Side-chain substitutions in a minibinder against a pilus assembly protein

The target is a bacterial pilus assembly protein.

Target sequence: MNIADANVILRYLLQDAAQFIEPAKDKIENHYIFIPNEVIAEVVYVLEKVYKVERVSIFDALKNLLTYSNITTHDKNMLIEALKVYSEIKIDFVDSLLFAYSKIGSHTVFTFDKKLNQMLDQLRNAK

Starting binder sequence: SPQEMANLRQAIRRIMNFLESIREQAEALGGDNPEVYAELLAENSDEHRRLQREVRRAHDELQ

Backbone model:
Amino acid sequence: MNIADANVILRYLLQDAAQFIEPAKDKIENHYIFIPNEVIAEVVYVLEKVYKVERVSIFDALKNLLTYSNITTHDKNMLIEALKVYSEIKIDFVDSLLFAYSKIGSHTVFTFDKKLNQMLDQLRNAK
Amino acid sequence: SPQEMANLRQAIRRIMNFLESIREQAEALGGDNPEVYAELLAENSDEHRRLQREVRRAHDELQ
């Protein structure tokens, strides 16, 4: 099993280092790879906080990457939902993941975070 | 379970706090220079990998 780390994904998406453009493309496009959730979280953080990429653009880029047939994750639909929530609501990515786990994964989320609890309450009431 | 979700949340938050610490150190050394960030992250790779293993273990427990 081939596991991609955050640096390989960042080099692929940003194409900002000439020496890594072709190696990153080869690793991402020509191999069956698994991307762990923590790697996605790292990519989101670095794109937003280090490279100053807007959350909507992060969502678009990673949603597109997750459509690749050679890429697997724990749950693509859950990750796409977390990225969408992160782009639309002013909460951190960890809480966006937990919300997606509750909405899609049928997990109960217990938290003392006030904003996350409001979102979880709204999800229950919207039904 | 609720404890497994709490463990996962905490594991991911620890790695995110670590990344923020690296970014703050990089900013102090060279401003908004992504190359300085990458070098500092590489210098702290043992802690980075330890935190990644904690997240993976927490995910496995949810399964």
């Amino acid at each position: 099993m081939n596991i991609a780390d955050a640096n390989v994904i960042l080099r692929y998406l940003l194409q900002d280092a000439a020496q890594f453009i072709e190696p990153a493309k080869d690793k991402i496009e020509n191999h069956y790879i698994f991307i762990p959730n923590e790697v996605i979280a790292e990519v989101v953080y670095v794109l937003e906080k280090v490279y100053k990429v807007e959350r909507v653009s992060i969502f678009d880029a990673l949603k597109n990457l997750l459509t690749y047939s050679n890429i697997t994750t724990h749950d693509k639909n859950m990750l796409i939902e977390a990225l969408k929530v992160y782009s639309e609501i002013k909460i951190d990515f960890v809480d966006s993941l937990l919300f997606a786990y509750s909405k899609i994964g049928s997990h109960t989320v217990f938290t003392f975070d006030k904003k996350l609890n409001q979102m979880l309450d709204q999800l229950r009431n919207a039904k | 379970s609720p404890q497994e979700m709490a463990n996962l949340r905490q594991a991911i938050r620890r790695i995110m706090n670590f990344l923020e610490s690296i970014r703050e150190q990089a900013e102090a050394l060279g401003g908004d220079n992504p190359e300085v960030y990458a070098e500092l992250l590489a210098e702290n790779s043992d802690e980075h990998r330890r935190l990644q293993r904690e997240v993976r273990r927490a995910h496995d427990e949810l399964q």

All structures and outcomes described here come from computation rather than measurement.

1. The first mutant carries D32->A in the starting design, where the binder's loop residue D32 forms a salt bridge with target K52. Its predicted binding is about as strong as before, so the start remains the running best. A32 makes no lasting contact, which suggests that the bridge contributes little.

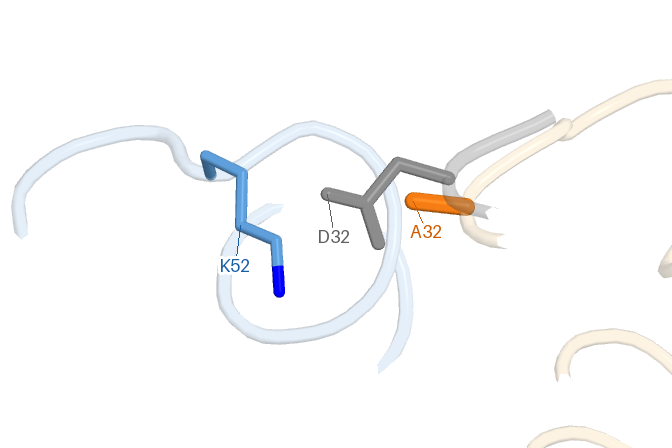
D32->A is shown near target K52, with the old side chain gray, the new one orange and the target residue blue. In every panel, a dashed line is a polar contact in that particular model; only those that persist from model to model count as bonds in the text.

2. I15->F replaces a residue in the binder's first helix that rests against target E42. Taken on its own, the substitution appears to favor modelled binding greatly, and the mutant becomes the running best. F15 lies against both E38 and E42, while binder R56 gains packing with target P36 and E38. The flat ring probably covers the nonpolar stems of the glutamates better, outweighing a new approach between the positive charges of binder R23 and target K52.

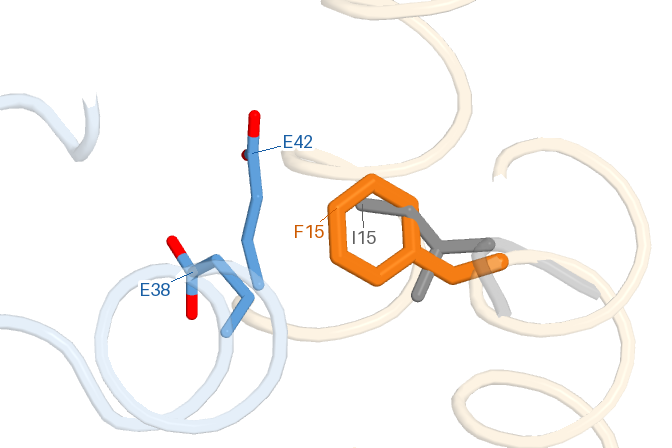
I15->F is shown with target E38 and E42.

3. P2->E changes the beginning of the first helix, where proline touches target F110. The mutant is predicted to behave much like the running best, which stays unchanged. Glutamate also touches F110, so this contact seems not to require proline.

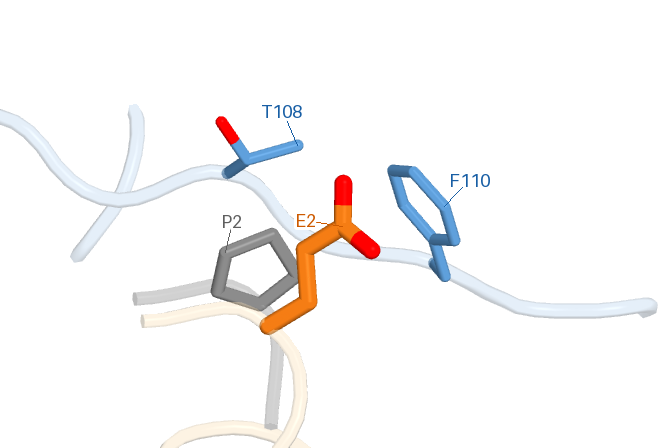
P2->E is shown with target T108 and F110.

4. R9->K/N33->L alters both binder helices. R9 lies against target V94 and L98, forms a salt bridge with D95 and hydrogen-bonds to T111, whereas N33 has no regular partner. Predicted binding improves, and both substitutions enter the running best. K9 keeps only the L98 contact, and L33 reaches target V50. Target K52 now pairs with binder E27 instead of D32 and is no longer close to binder R23. Added hydrophobic contact and reduced repulsion may explain the gain, but neither substitution can be credited alone.

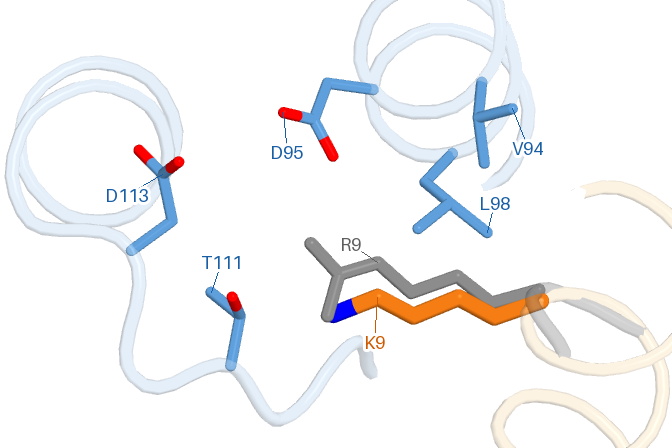
R9->K is shown with target V94, D95, L98 and T111.

5. F15->K puts a positive charge in place of the ring covering target E38 and E42. The computed effect is highly unfavorable, and F15 stays. K15 packs and forms a salt bridge with E42 and hydrogen-bonds to the E38 backbone, but binder Q52 loses its contacts with both glutamates, and binder E20 its packing with target Y45. Pairing charges apparently cannot make up for the ring and the contacts around it.

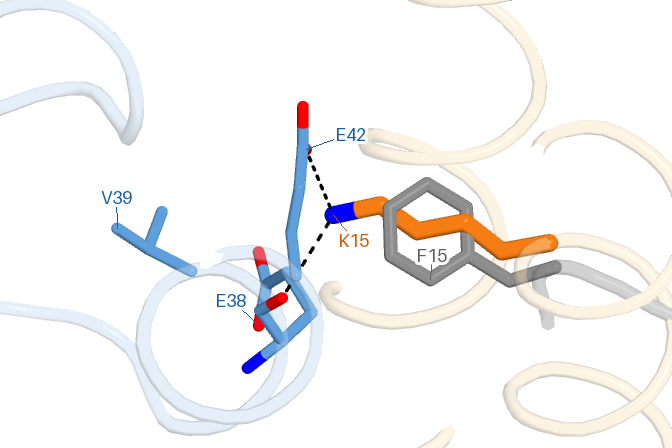
F15->K is shown with target E38, V39 and E42.

6. L19->H/Y37->M replaces a leucine that touches target E42 and Y45 and a tyrosine that touches target V46 and V50. The prediction is a large loss of binding, and neither substitution is kept. H19 retains both partners and adds a hydrogen bond to E42, while M37 meets Y45 and V50 but leaves V46. Binder E20 also loses its packing with Y45, E27 its bridge to target K52, and Q52 its hydrogen bond to E42. Either substitution could contribute to this broad disturbance.

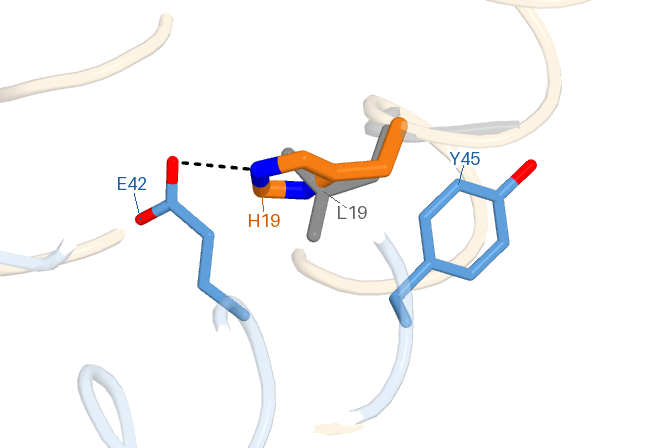
L19->H is shown with target E42 and Y45.

7. E20->I/D60->H removes two acidic binder residues. E20 leans on target Y45 and hydrogen-bonds to it, while D60 only grazes target H74. In this mutant, modelled binding is weaker than in the running best, so the pair is dropped. I20 touches Y45 without the hydrogen bond, and H60 finds no stable partner. Binder M16 parts from target A41, and the bridge from binder E27 to target K52 breaks. The missing hydrogen bond is a plausible cause, though the two substitutions are not separated here.

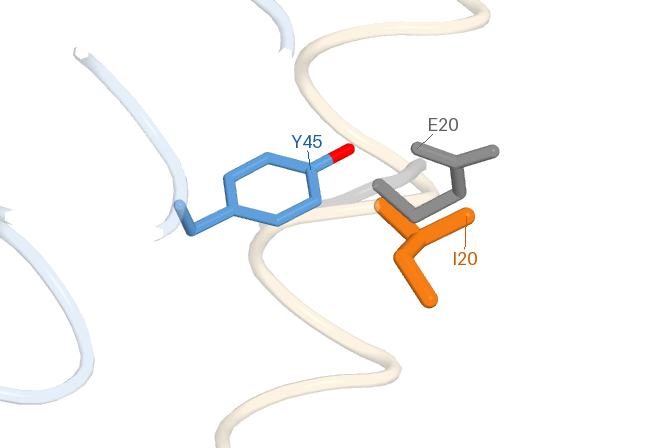
E20->I is shown with target Y45.

8. L33->V/P34->E changes neighbors in the second helix. Both original residues touch target V50, and P34 also touches Y51. Taken together, the substitutions appear to disfavor predicted binding and are set aside. E34 keeps the proline's contacts, but the shorter V33 no longer holds V50. That gap may account for the result, as may placing a charge against a largely nonpolar patch.

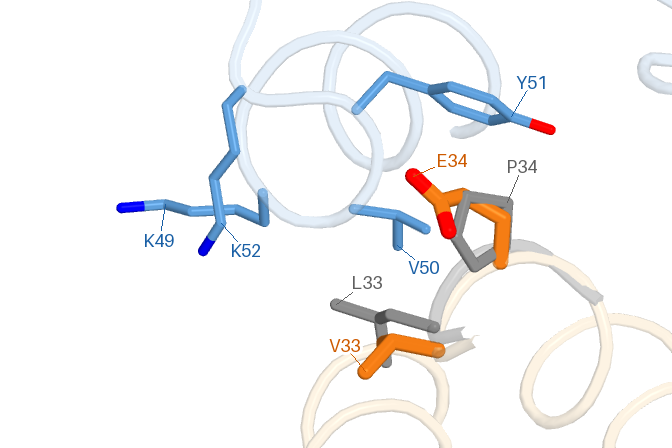
L33->V/P34->E is shown with target K49, V50, Y51 and K52.

9. Q52->M replaces a glutamine that lies along target E38 and hydrogen-bonds to E42. The modelled mutant is roughly equivalent to the running best and is not adopted. M52 touches target E38 and V39, so the extra packing may offset the lost hydrogen bond.

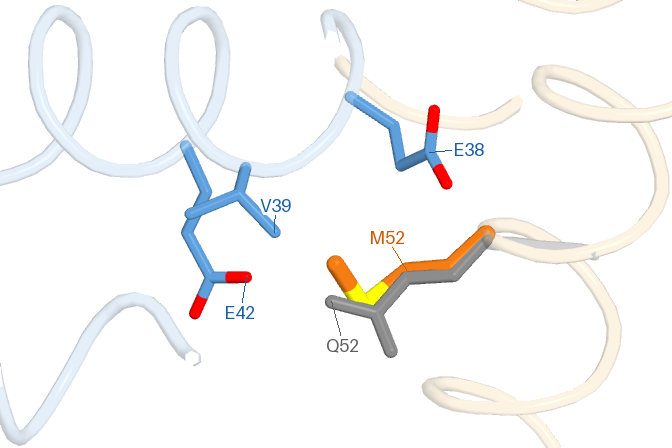
Q52->M is shown with target E38, V39 and E42.

10. Q52->R exchanges the same glutamine, the partner of target E38 and E42, for a cation. Binding is expected to be about preserved, and Q52 remains. R52 rests on E38 without forming a salt bridge. Since all three side chains share the E38 contact, a long side chain may be sufficient here.

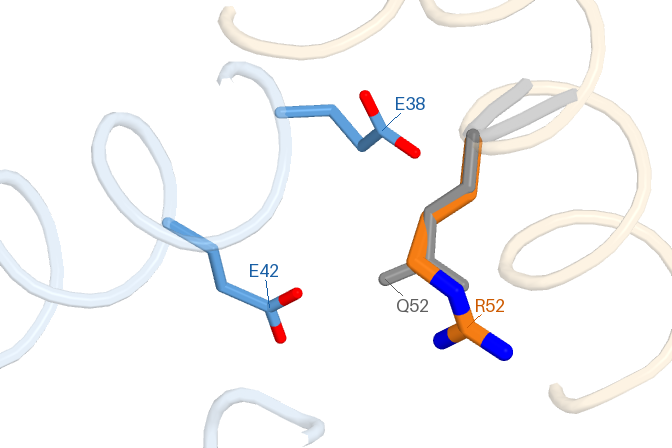
Q52->R is shown with target E38 and E42.

11. L19->H now comes alone, replacing the leucine against target E42 and Y45. Its predicted effect on binding is unfavorable, and L19 is retained. H19 touches the same residues, so the contacts do not explain the loss, although burying a more polar side chain may be costly. The larger drop in mutant 6 suggests that Y37->M does additional harm there.

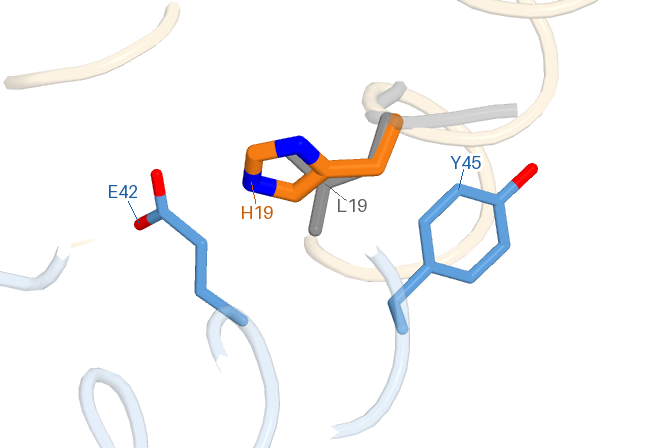
L19->H is shown beside target E42 and Y45.

12. F15->W enlarges the ring that sits over target E38 and E42. The computed verdict is a large loss of binding, so phenylalanine stays. W15 touches E42 and hydrogen-bonds to the E38 backbone, but no longer packs with E38, and binder Q52 loses its hydrogen bond to E42. The indole is probably too bulky to sit as the phenyl ring does.

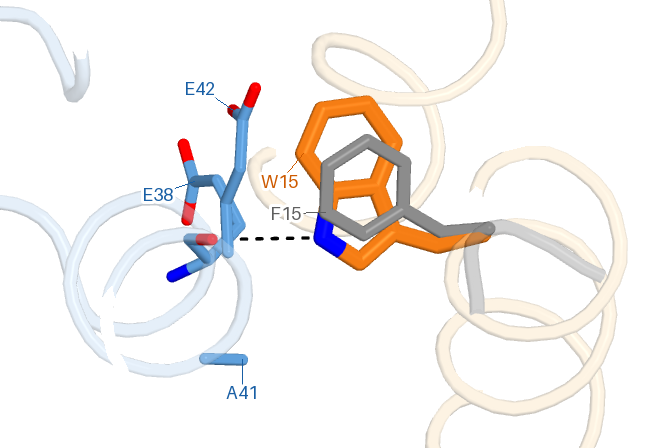
F15->W is shown with target E38, A41 and E42.

13. F15->N replaces that same ring, against target E38 and E42, with a small amide. In this mutant, predicted binding is weaker than in the running best, which is unchanged. N15 hydrogen-bonds to E42 but packs with neither glutamate. Binder M16 and Q52 settle against E42, while M16 leaves target Y45 and binder E27 leaves target K52. Across the five residues tried, the site seems to reward a well-fitted nonpolar surface more than polar bonds.

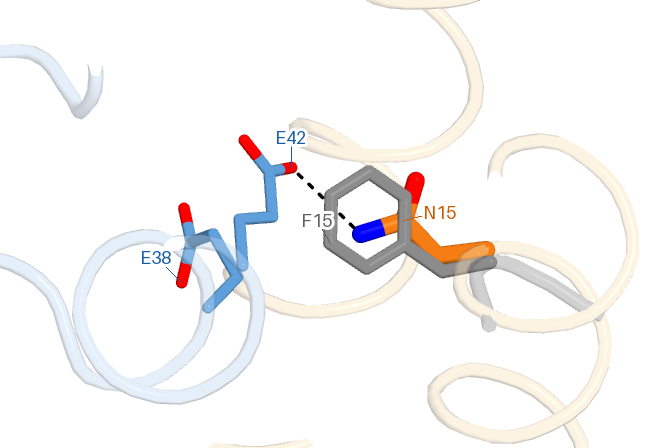
F15->N is shown with target E38 and E42.

14. E20->W replaces the glutamate that both packs with and hydrogen-bonds to target Y45. On its own, it appears to disfavor binding in the model and is not kept. W20 merely brushes Y45, and binder R23 again approaches the like charge of target K52. As with isoleucine, a poorer hold on Y45 is a likely cause.

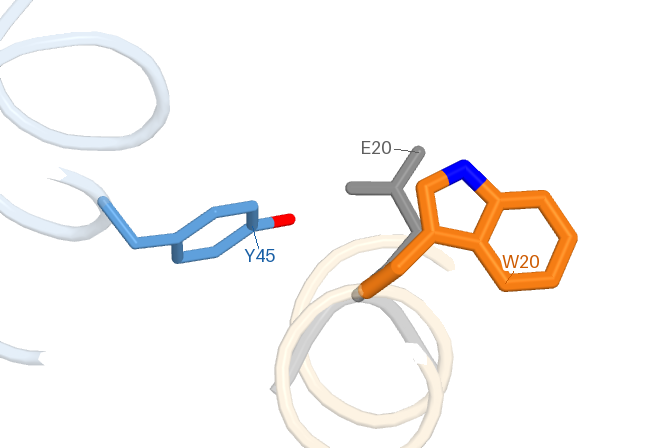
E20->W is shown with target Y45.

15. M16->L changes a first-helix residue touching target A41 and Y45. The mutant is predicted to behave about like the running best, so M16 stays. L16 keeps only A41, binder K9 gains contact with target V94, and binder R23 nears target K52. These small shifts may balance out.

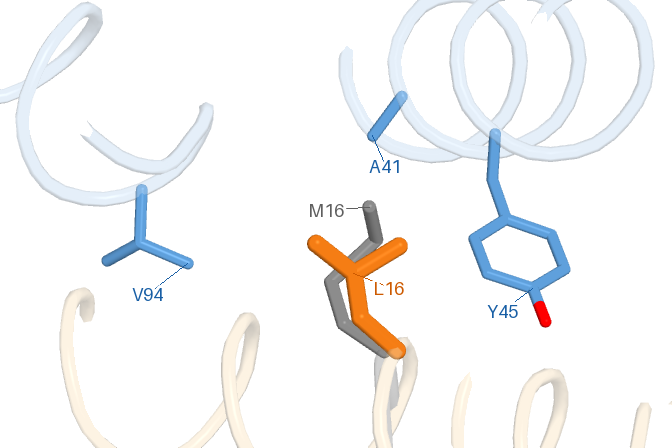
M16->L is shown with target A41, Y45 and V94.

16. P34->A trims the residue lying against target V50 and Y51. Computed binding is essentially preserved, and the running best keeps its proline. A34 touches only Y51. Proline itself thus seems dispensable, which points to the shorter V33 or the charged E34 as the trouble in mutant 8.

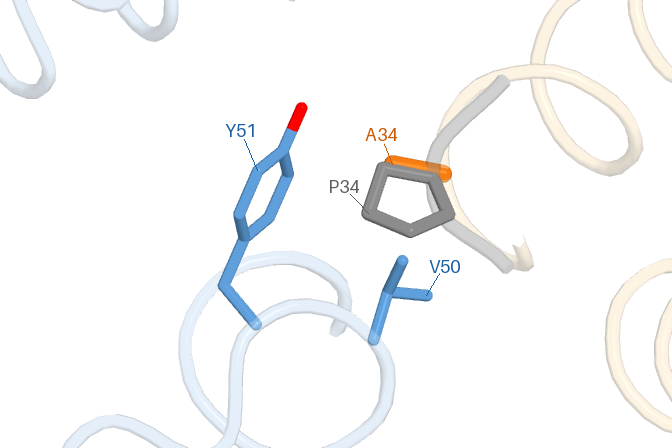
P34->A is shown with target V50 and Y51.

17. V55->Y enlarges a second-helix residue that touches target E38. The predicted effect on binding is favorable, and the mutant becomes the running best. Y55 spreads across target N37, E38 and A41. Binder M5 gains contact with target V109 and binder M16 with target F93, while binder H59 gives up its packing with N37. The ring probably fills space that valine cannot reach.

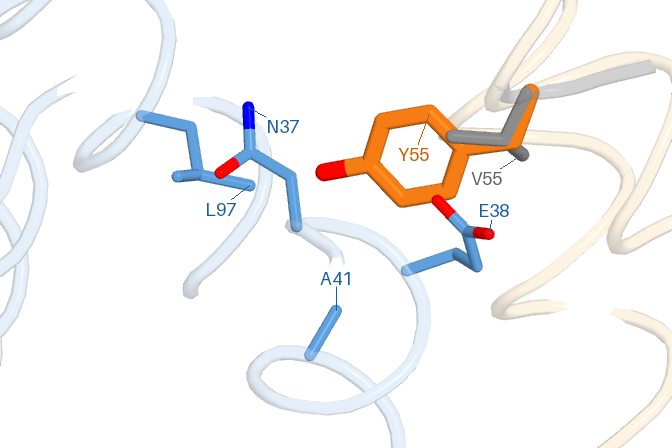
V55->Y is shown with target N37, E38, A41 and L97.

The best design overall is mutant 17, which carries R9->K/I15->F/N33->L/V55->Y. Its interface is modelled with confidence, and it is predicted to bind far better than the start.

Final binder sequence: SPQEMANLKQAIRRFMNFLESIREQAEALGGDLPEVYAELLAENSDEHRRLQREYRRAHDELQ

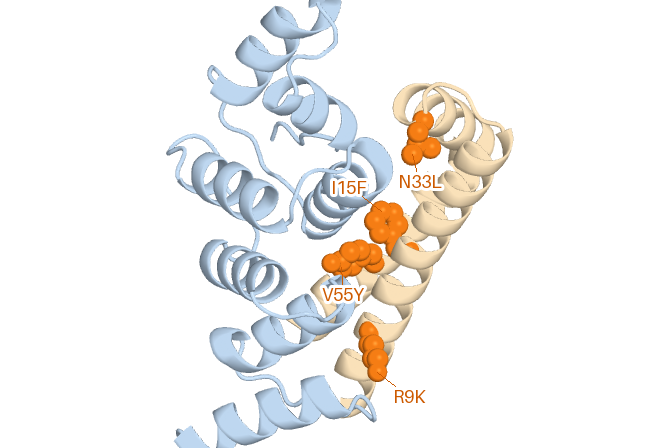
The whole final complex is shown with the target pale blue, the binder pale orange and the side chains that differ from the start as orange spheres.

The predictions favor a binder that covers the target's helical surface from N37 to Y51 with well-fitted, largely nonpolar side chains: phenylalanine at binder position 15, leucine at 19 and tyrosine at 55. They also favor glutamate at 20, hydrogen-bonded to target Y45. Support for binder K9, L33 and Y37 comes only from paired substitutions. Binder M5, L8, I12 and L62 cover a second target patch around V94 and Y101, while binder R13 pairs with target D92 and D95 and binder R56 with target E38, though none of these positions is varied.

Binder positions 2, 16, 32 and 52 tolerate the replacements tried, and 34 tolerates alanine. The predictions argue against a charged, small polar or oversized residue at 15, histidine at 19 and a bulky hydrophobic residue at 20. Although target E38 and E42 are acidic, close packing against them is expected to serve a binder better than trading that packing for a salt bridge or hydrogen bond.